User: The target is a putative bacterial 4-hydroxybenzoyl-CoA thioesterase.

Target sequence: MMLSNTLKRRVEWGDCDPAGIVFNPQFFRWFDHGTSMLYEAAGWPKQEMLAKFGAAGCPLVDTRATFKAPCSYGDDIEITTEVAEVKDRSFDIRHTLTKNGKVCVEGVETRVWTVKDPERGLKSAPIPEELVRRFRAE

Starting nanobody, numbered sequentially: EVQLQESGGGLVQAGGSLRLSCAASGSVPSNNVMGWYRQAPGKQREVVAVIMSTGGRMYVDSVKGRFTISRDNAKNTVYLQMNSLKPEDTAVYYCNVYADFDPRNQEWGKGTLVTVSS

Computed backbone of the complex, before any changes:
């Protein structure tokens, strides 16, 4: 079982285009927030996690989403963010946005664990073992 | 002021491919979202694909695996590679840009017609 977190929210006018439909890029903002809360579920807010493990960052290297159904002003939605895969130096996070139990948007992002490097500025590094155990809900 | 110039539409047989291009000029903020929407006769305009300046991509489910969106940030140009085209893809395709991640701060192109014959 991999670490996950679920956020509940209601779609507000600020999330929408003039017709009351969620404007498509807003889903990336919600997913980014979901990832932040996943780090907190692992034990630490992102900046505290990076400092604890001596990391320079865990930047996005890829993110994709698939729109299956629109969301409208006033909809109650759930966003489940979960660790999809943990590799030596990278990890994938999956997002699933549902309305009334039906999937509206799916997303996957890939992040790389990085440290400072005297020659390159940043380089990939193995994910710390304690963090791997947290991502795997061990 | 942002201006959008689309190109690449046309008539193509089912199973064929087209590549749409849209160049944005003027005062384009670096943190923008560009994309493609389409409107078929008698239908409402729908999202096809969007791409963030940072590279994140979103597709409508009906085109996933067939269409690829990409961008050249130096040219403020977005591309839509459309493969395995179907008659259902026939529509006017519109380029769009959202500045500052704000749905009220957007510009639309005039559109380019894609016709897919069976």

Advisor: All structures and outcomes here are computed predictions, untested by experiment.

User: The first trial changes the nanobody's Tyr59 to Trp, Tyr98 to Arg and Pro103 to Tyr. In CDR2, Tyr59 makes backbone hydrogen bonds with the target's Ala65 and Phe67. In CDR3, Tyr98 and Pro103 touch target Phe23, with Pro103 also meeting Cys16 and Asp17. What happens?

Advisor: The predicted effect is strongly negative, and no reliable binding arrangement emerges. Charge beside Phe23 or the loss of proline's rigidity could be responsible, but the mutations cannot be separated.

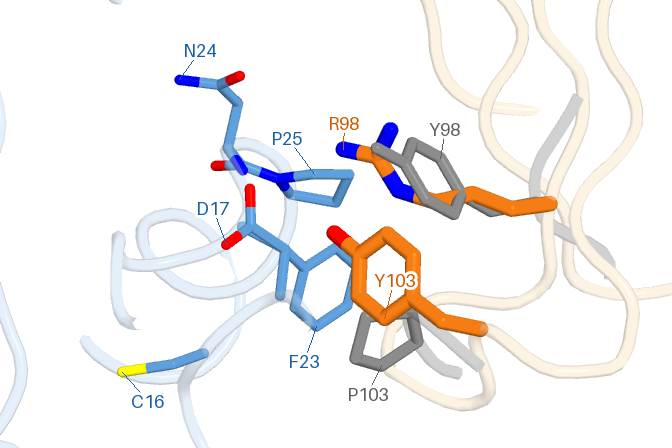
Pro103 to Tyr and Tyr98 to Arg, overlaid on the parent's pose near target Cys16, Asp17 and Phe23, with old side chains gray, new ones orange and target residues blue. These views use one predicted model apiece and draw its polar contacts as dashes; some don't hold up in repeat predictions, and the text doesn't count them.

User: What about Ala99 to Arg with Phe101 to Gly, both in CDR3? Ala99 has no lasting contact, while Phe101 rests against the target's Phe23, Pro25 and Arg29.

Advisor: The variant is predicted to bind far more weakly, with no dependable placement. Glycine removes the aromatic ring covering that patch, a plausible cause.

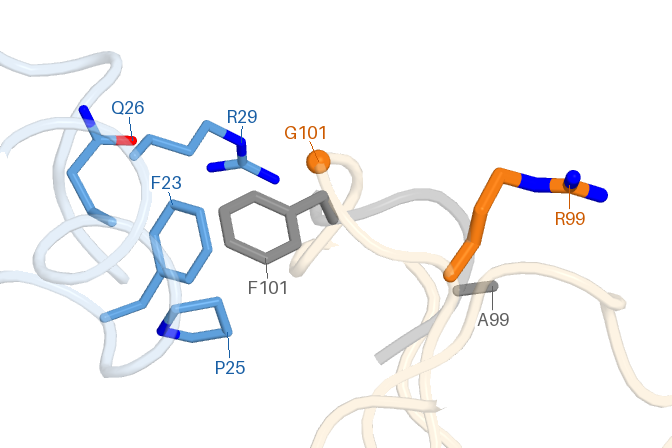
Phe101 to Gly and Ala99 to Arg, near target Phe23, Pro25 and Arg29.

User: And Tyr59 to Arg with Pro103 to Leu, changing the backbone partner of target Ala65 and Phe67 and the proline beside Cys16?

Advisor: Predicted affinity decreases sharply, leaving the pose uncertain. Leucine is nonpolar too, but may not hold the loop's shape as proline does.

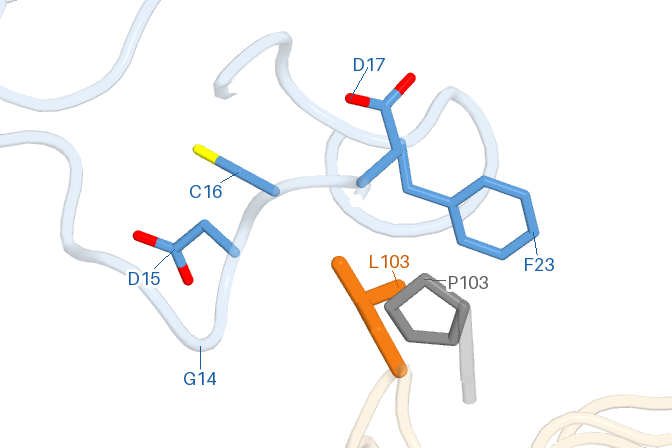
Pro103 to Leu, near target Cys16, Asp17 and Phe23.

User: Next come Arg57 to Tyr and Met58 to His, in CDR2. Arg57's backbone bonds to target Thr63 and Ala65, and Met58 nestles among Asn24, Phe27, Phe28, Ala65 and Phe67.

Advisor: The pair is computed to be very unfavorable, and the nanobody finds no convincing position. Polar, rigid histidine probably suits that largely hydrophobic pocket less than flexible methionine.

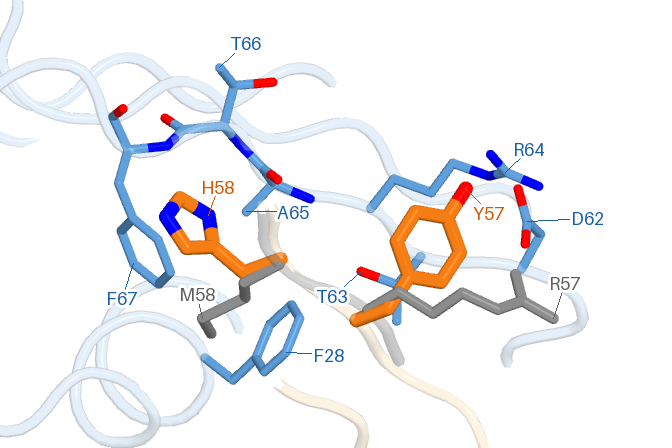
Met58 to His and Arg57 to Tyr, overlaid on the parent's pose near target Phe28, Ala65 and Phe67.

User: How about Gly56 to Asp, Tyr59 to Trp and Phe101 to Tyr? Gly56, in CDR2, grazes target Phe28 and Thr63, Tyr59 pairs with the target's backbone, and Phe101 covers Phe23, Pro25 and Arg29.

Advisor: They are predicted to destabilize the complex greatly, and its geometry is unresolved. Aspartate beside Phe28 might be costly to bury, though either larger aromatic could also contribute.

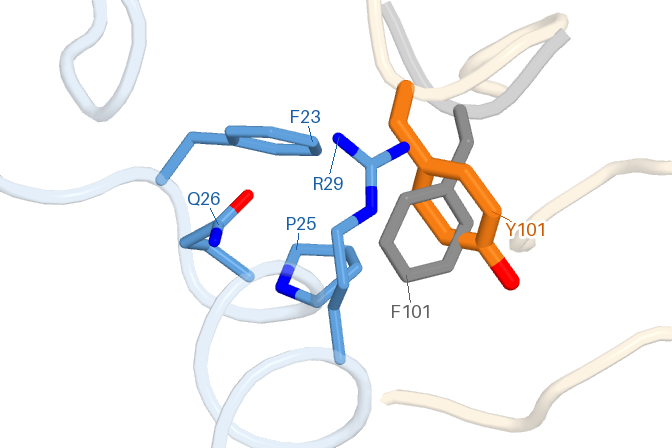
Phe101 to Tyr, overlaid on the parent's pose near target Phe23, Pro25 and Arg29.

User: Suppose Arg57 to Phe accompanies Met58 to Val, altering the residue along target Thr63 and the one in the aromatic pocket?

Advisor: Predicted binding is much weaker, with no trustworthy pose. Valine may be too short for the pocket, and arginine's loss may also matter.

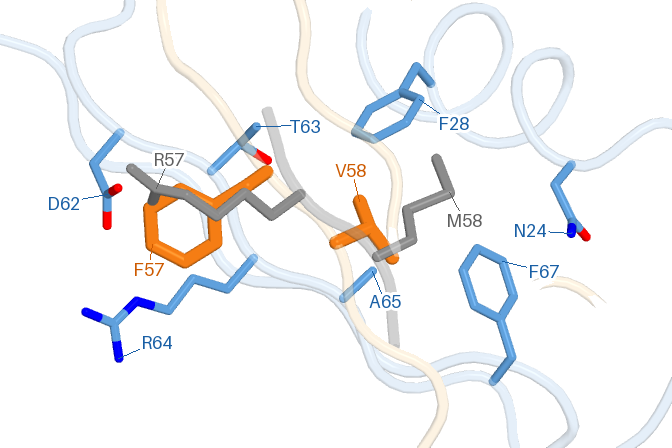
Met58 to Val and Arg57 to Phe, near target Phe28, Thr63 and Phe67.

User: What of Arg57 to Gln with Pro103 to Tyr? The originals meet the target's strand at Thr63 and Ala65 and its loop at Cys16, Asp17 and Phe23, respectively.

Advisor: The predicted effect is heavily negative, and no clear docking results. Losing the charge or the proline's constraint could explain it.

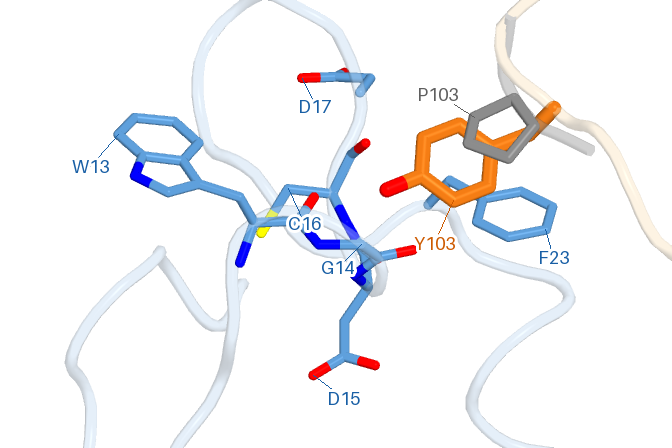
Pro103 to Tyr, overlaid on the parent's pose near target Cys16, Asp17 and Phe23.

User: Now take Gly56 to Ala, Tyr59 to Leu and Ala99 to Arg. Gly56 only brushes target Phe28 and Thr63, Tyr59 bonds through its backbone, and Ala99 lacks a steady partner.

Advisor: Predicted affinity increases, and this becomes the parent sequence. Ala56 now packs against Phe28 and Thr63, Leu59 keeps the backbone bonds, and Arg99 makes no steady contact. Alanine's methyl group may fill a small gap, though its contribution is not isolated. Arg99's acceptance here points toward Gly101 as the earlier problem.

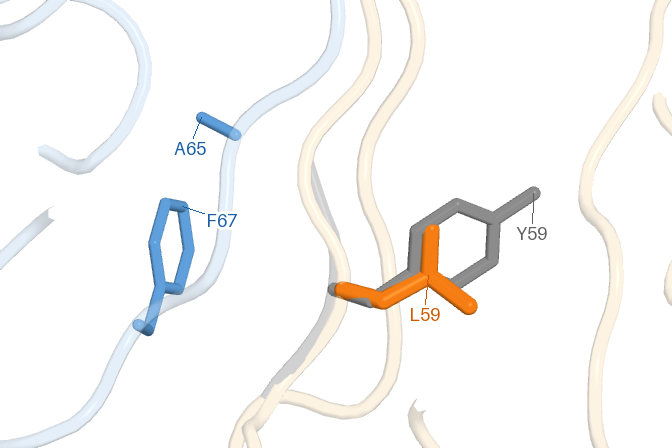
Tyr59 to Leu, beside target Ala65 and Phe67.

User: What follows from Met52 to Phe, Tyr98 to Leu and Asp102 to Glu? Met52, in CDR2, leans on target Phe28, Tyr98 lies against Phe23, and Asp102, in CDR3, skims Phe23.

Advisor: The combination is computed to be highly unfavorable, without a credible pose. A rigid ring at position 52 might crowd Phe28, but the cause is uncertain.

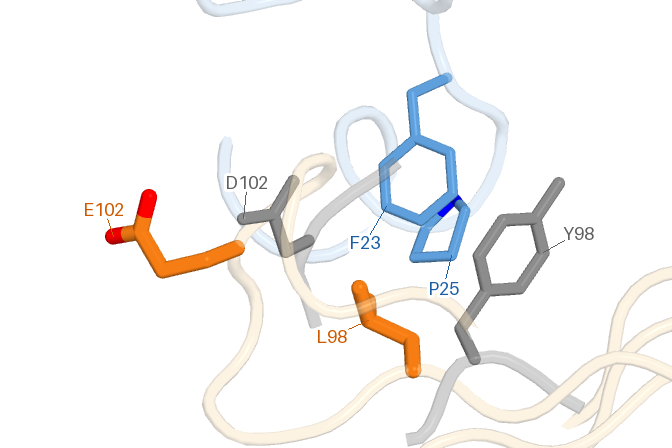
Tyr98 to Leu and Asp102 to Glu, near target Phe23 and Pro25.

User: And Met58 to Ile, Tyr98 to Ile and Phe101 to Asp? Met58 occupies the target's aromatic pocket, and the other two share its Phe23.

Advisor: These are predicted to destabilize the complex severely, leaving no settled arrangement. Branched isoleucine may fit Met58's pocket poorly, and aspartate puts charge against nonpolar Phe23 and Pro25.

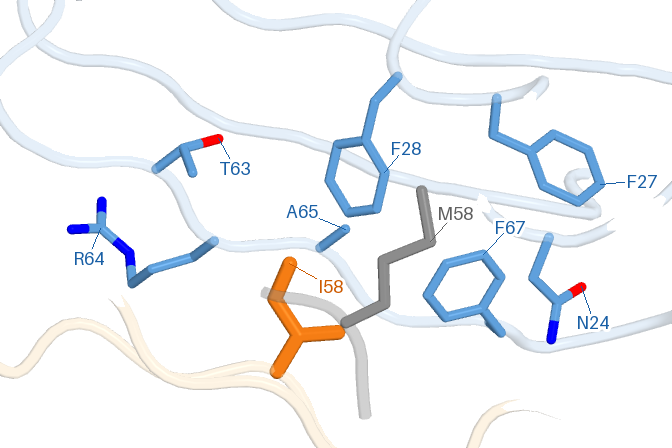
Met58 to Ile, near target Phe27, Phe28 and Phe67.

User: Consider Arg57 to Asn with Phe101 to Leu. In this parent, Arg57 adds to its backbone bonds a salt bridge with target Asp62 and packing against the like-charged Arg64. Phe101 still covers Phe23, Pro25 and Arg29.

Advisor: Predicted affinity decreases steeply, and the placement is unreliable. Asparagine cannot form that salt bridge, and leucine lacks the flat ring, so both may cost something.

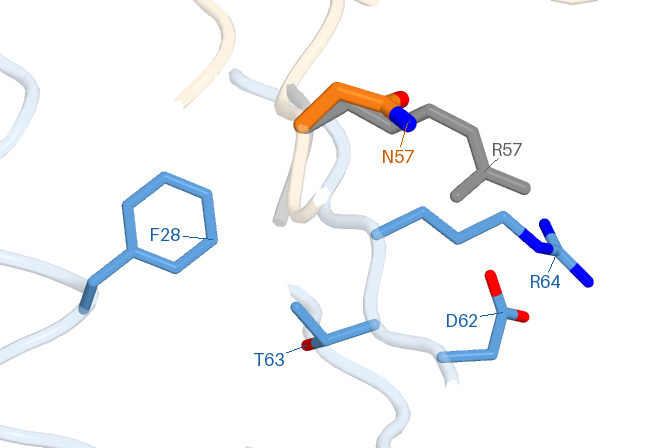
Arg57 to Asn, near target Asp62, Thr63 and Arg64.

User: What about Ser53 to His with Tyr98 to Ile? Ser53, in CDR2, has no persistent contact, and Tyr98 touches target Phe23.

Advisor: This variant is predicted to bind more tightly and is the new parent sequence. Ile98 reaches Pro25 as well as Phe23, His53 has no steady partner, and Pro103 loses its contact with target Cys16. Compact isoleucine may suit that nonpolar surface, although His53 could help indirectly. The earlier loss involving Ile98 probably came from its companion mutations.

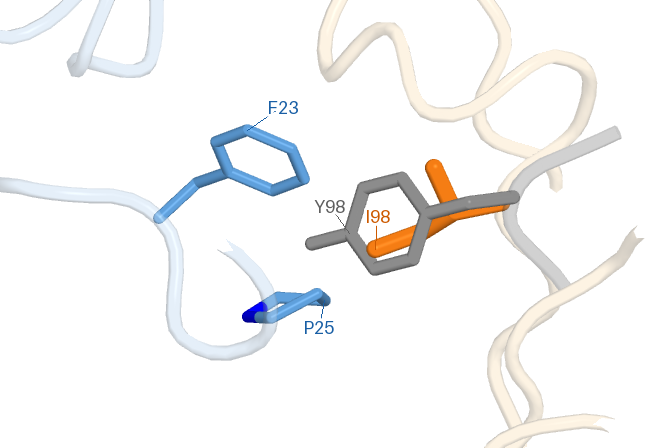
Tyr98 to Ile, against target Phe23 and Pro25.

User: Then Phe101 to Trp with Arg104 to Ile? Phe101 now contacts target Phe23, Pro25, Gln26 and Arg29, while Arg104, in CDR3, holds nothing consistently.

Advisor: The predicted effect is negative, so the parent stays. Trp101 keeps the other contacts but loses Gln26, and Ile104 gains none. The larger ring may sit less well, or Arg104 may matter indirectly.

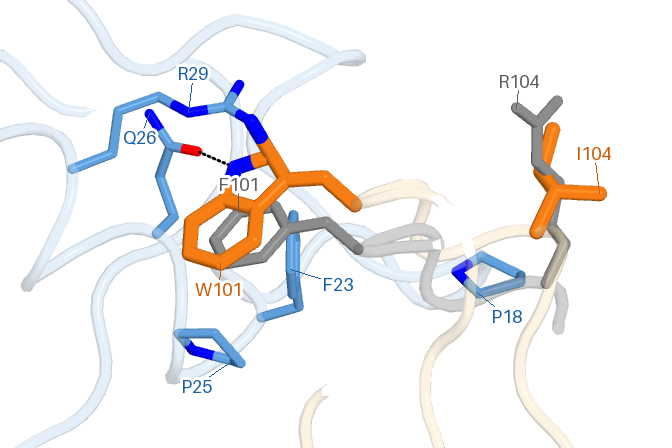
Phe101 to Trp and Arg104 to Ile, near target Pro18, Phe23 and Gln26.

User: How do Leu59 to Phe and Asp102 to Asn fare? Leu59 bonds to the backbone of target Ala65 and Phe67, and Asp102 now has no regular contact.

Advisor: They are computed to be favorable, and both join the parent sequence. Phe59 retains the backbone bonds and Asn102 has no steady contact, but the nanobody's Arg104 gains a hydrogen bond to target Cys16's backbone. Removing a nearby negative charge might free that arginine, though the mutated residues' own contacts do not explain the gain.

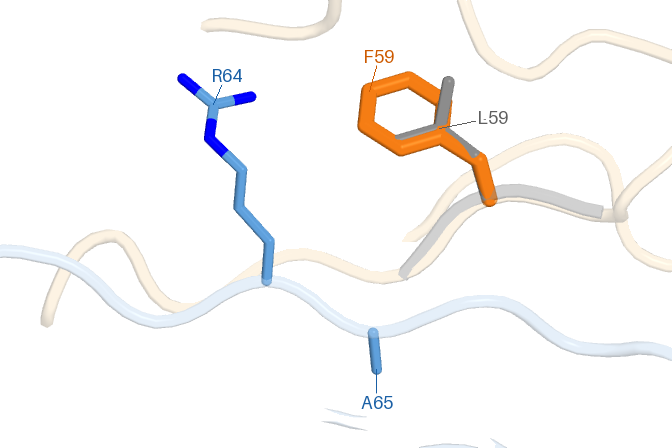
Leu59 to Phe, near target Arg64 and Ala65.

User: And Arg57 to Trp with Arg104 to Asn? Arg57 bridges to target Asp62 and lies along Arg64, while Arg104 bonds to Cys16 and touches Pro18.

Advisor: The variant is predicted to bind much more weakly. Trp57 preserves the backbone bonds and Arg64 packing but loses the salt bridge, and Asn104 has no steady contact. Both arginines probably contribute through their reach and polar tips.

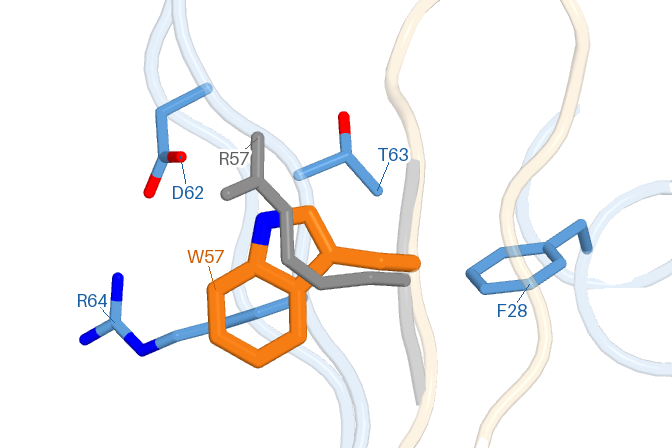
Arg57 to Trp, near target Asp62, Thr63 and Arg64.

User: Which design is best overall, and what does this target want?

Advisor: The best carries Ser53 to His, Gly56 to Ala, Tyr59 to Phe, Tyr98 to Ile, Ala99 to Arg and Asp102 to Asn. It is predicted to bind far more tightly than the start, with moderate confidence in the interface.

Final sequence: EVQLQESGGGLVQAGGSLRLSCAASGSVPSNNVMGWYRQAPGKQREVVAVIMHTGARMFVDSVKGRFTISRDNAKNTVYLQMNSLKPEDTAVYYCNVIRDFNPRNQEWGKGTLVTVSS

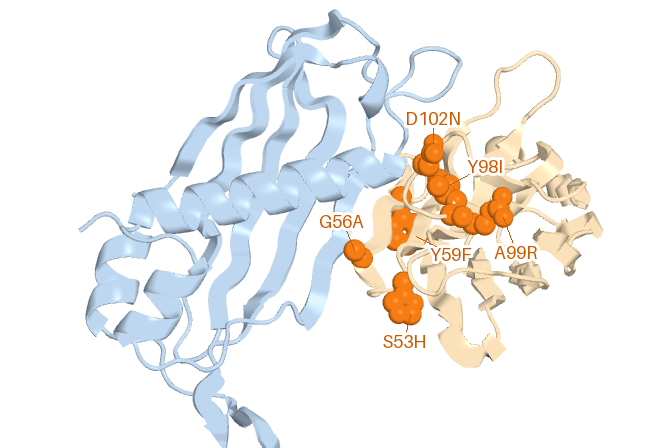
The whole final complex, with the target pale blue, the nanobody pale orange and mutated side chains as orange spheres.

The predictions favor CDR2 pairing with the target's strand from Thr63 to Phe67, with small Ala56 against Phe28, Arg57 reaching Asp62, and flexible Met58 among Phe27, Phe28 and Phe67. Position 59 binds through its backbone and accepts Tyr, Leu or Phe. The unvaried framework adds Tyr37 and Val47 at target Asn24, Asp61 at Lys68 and Lys64 at Thr66.

In CDR3, they favor nonpolar Ile98 and Phe101 over the target's Phe23 and Pro25, with Pro103 and Arg104 at its Cys16 loop. They discourage replacing Arg57, Met58, Phe101, Pro103 or Arg104, or putting charge against the nonpolar patches, although these lessons all rest on combined mutations.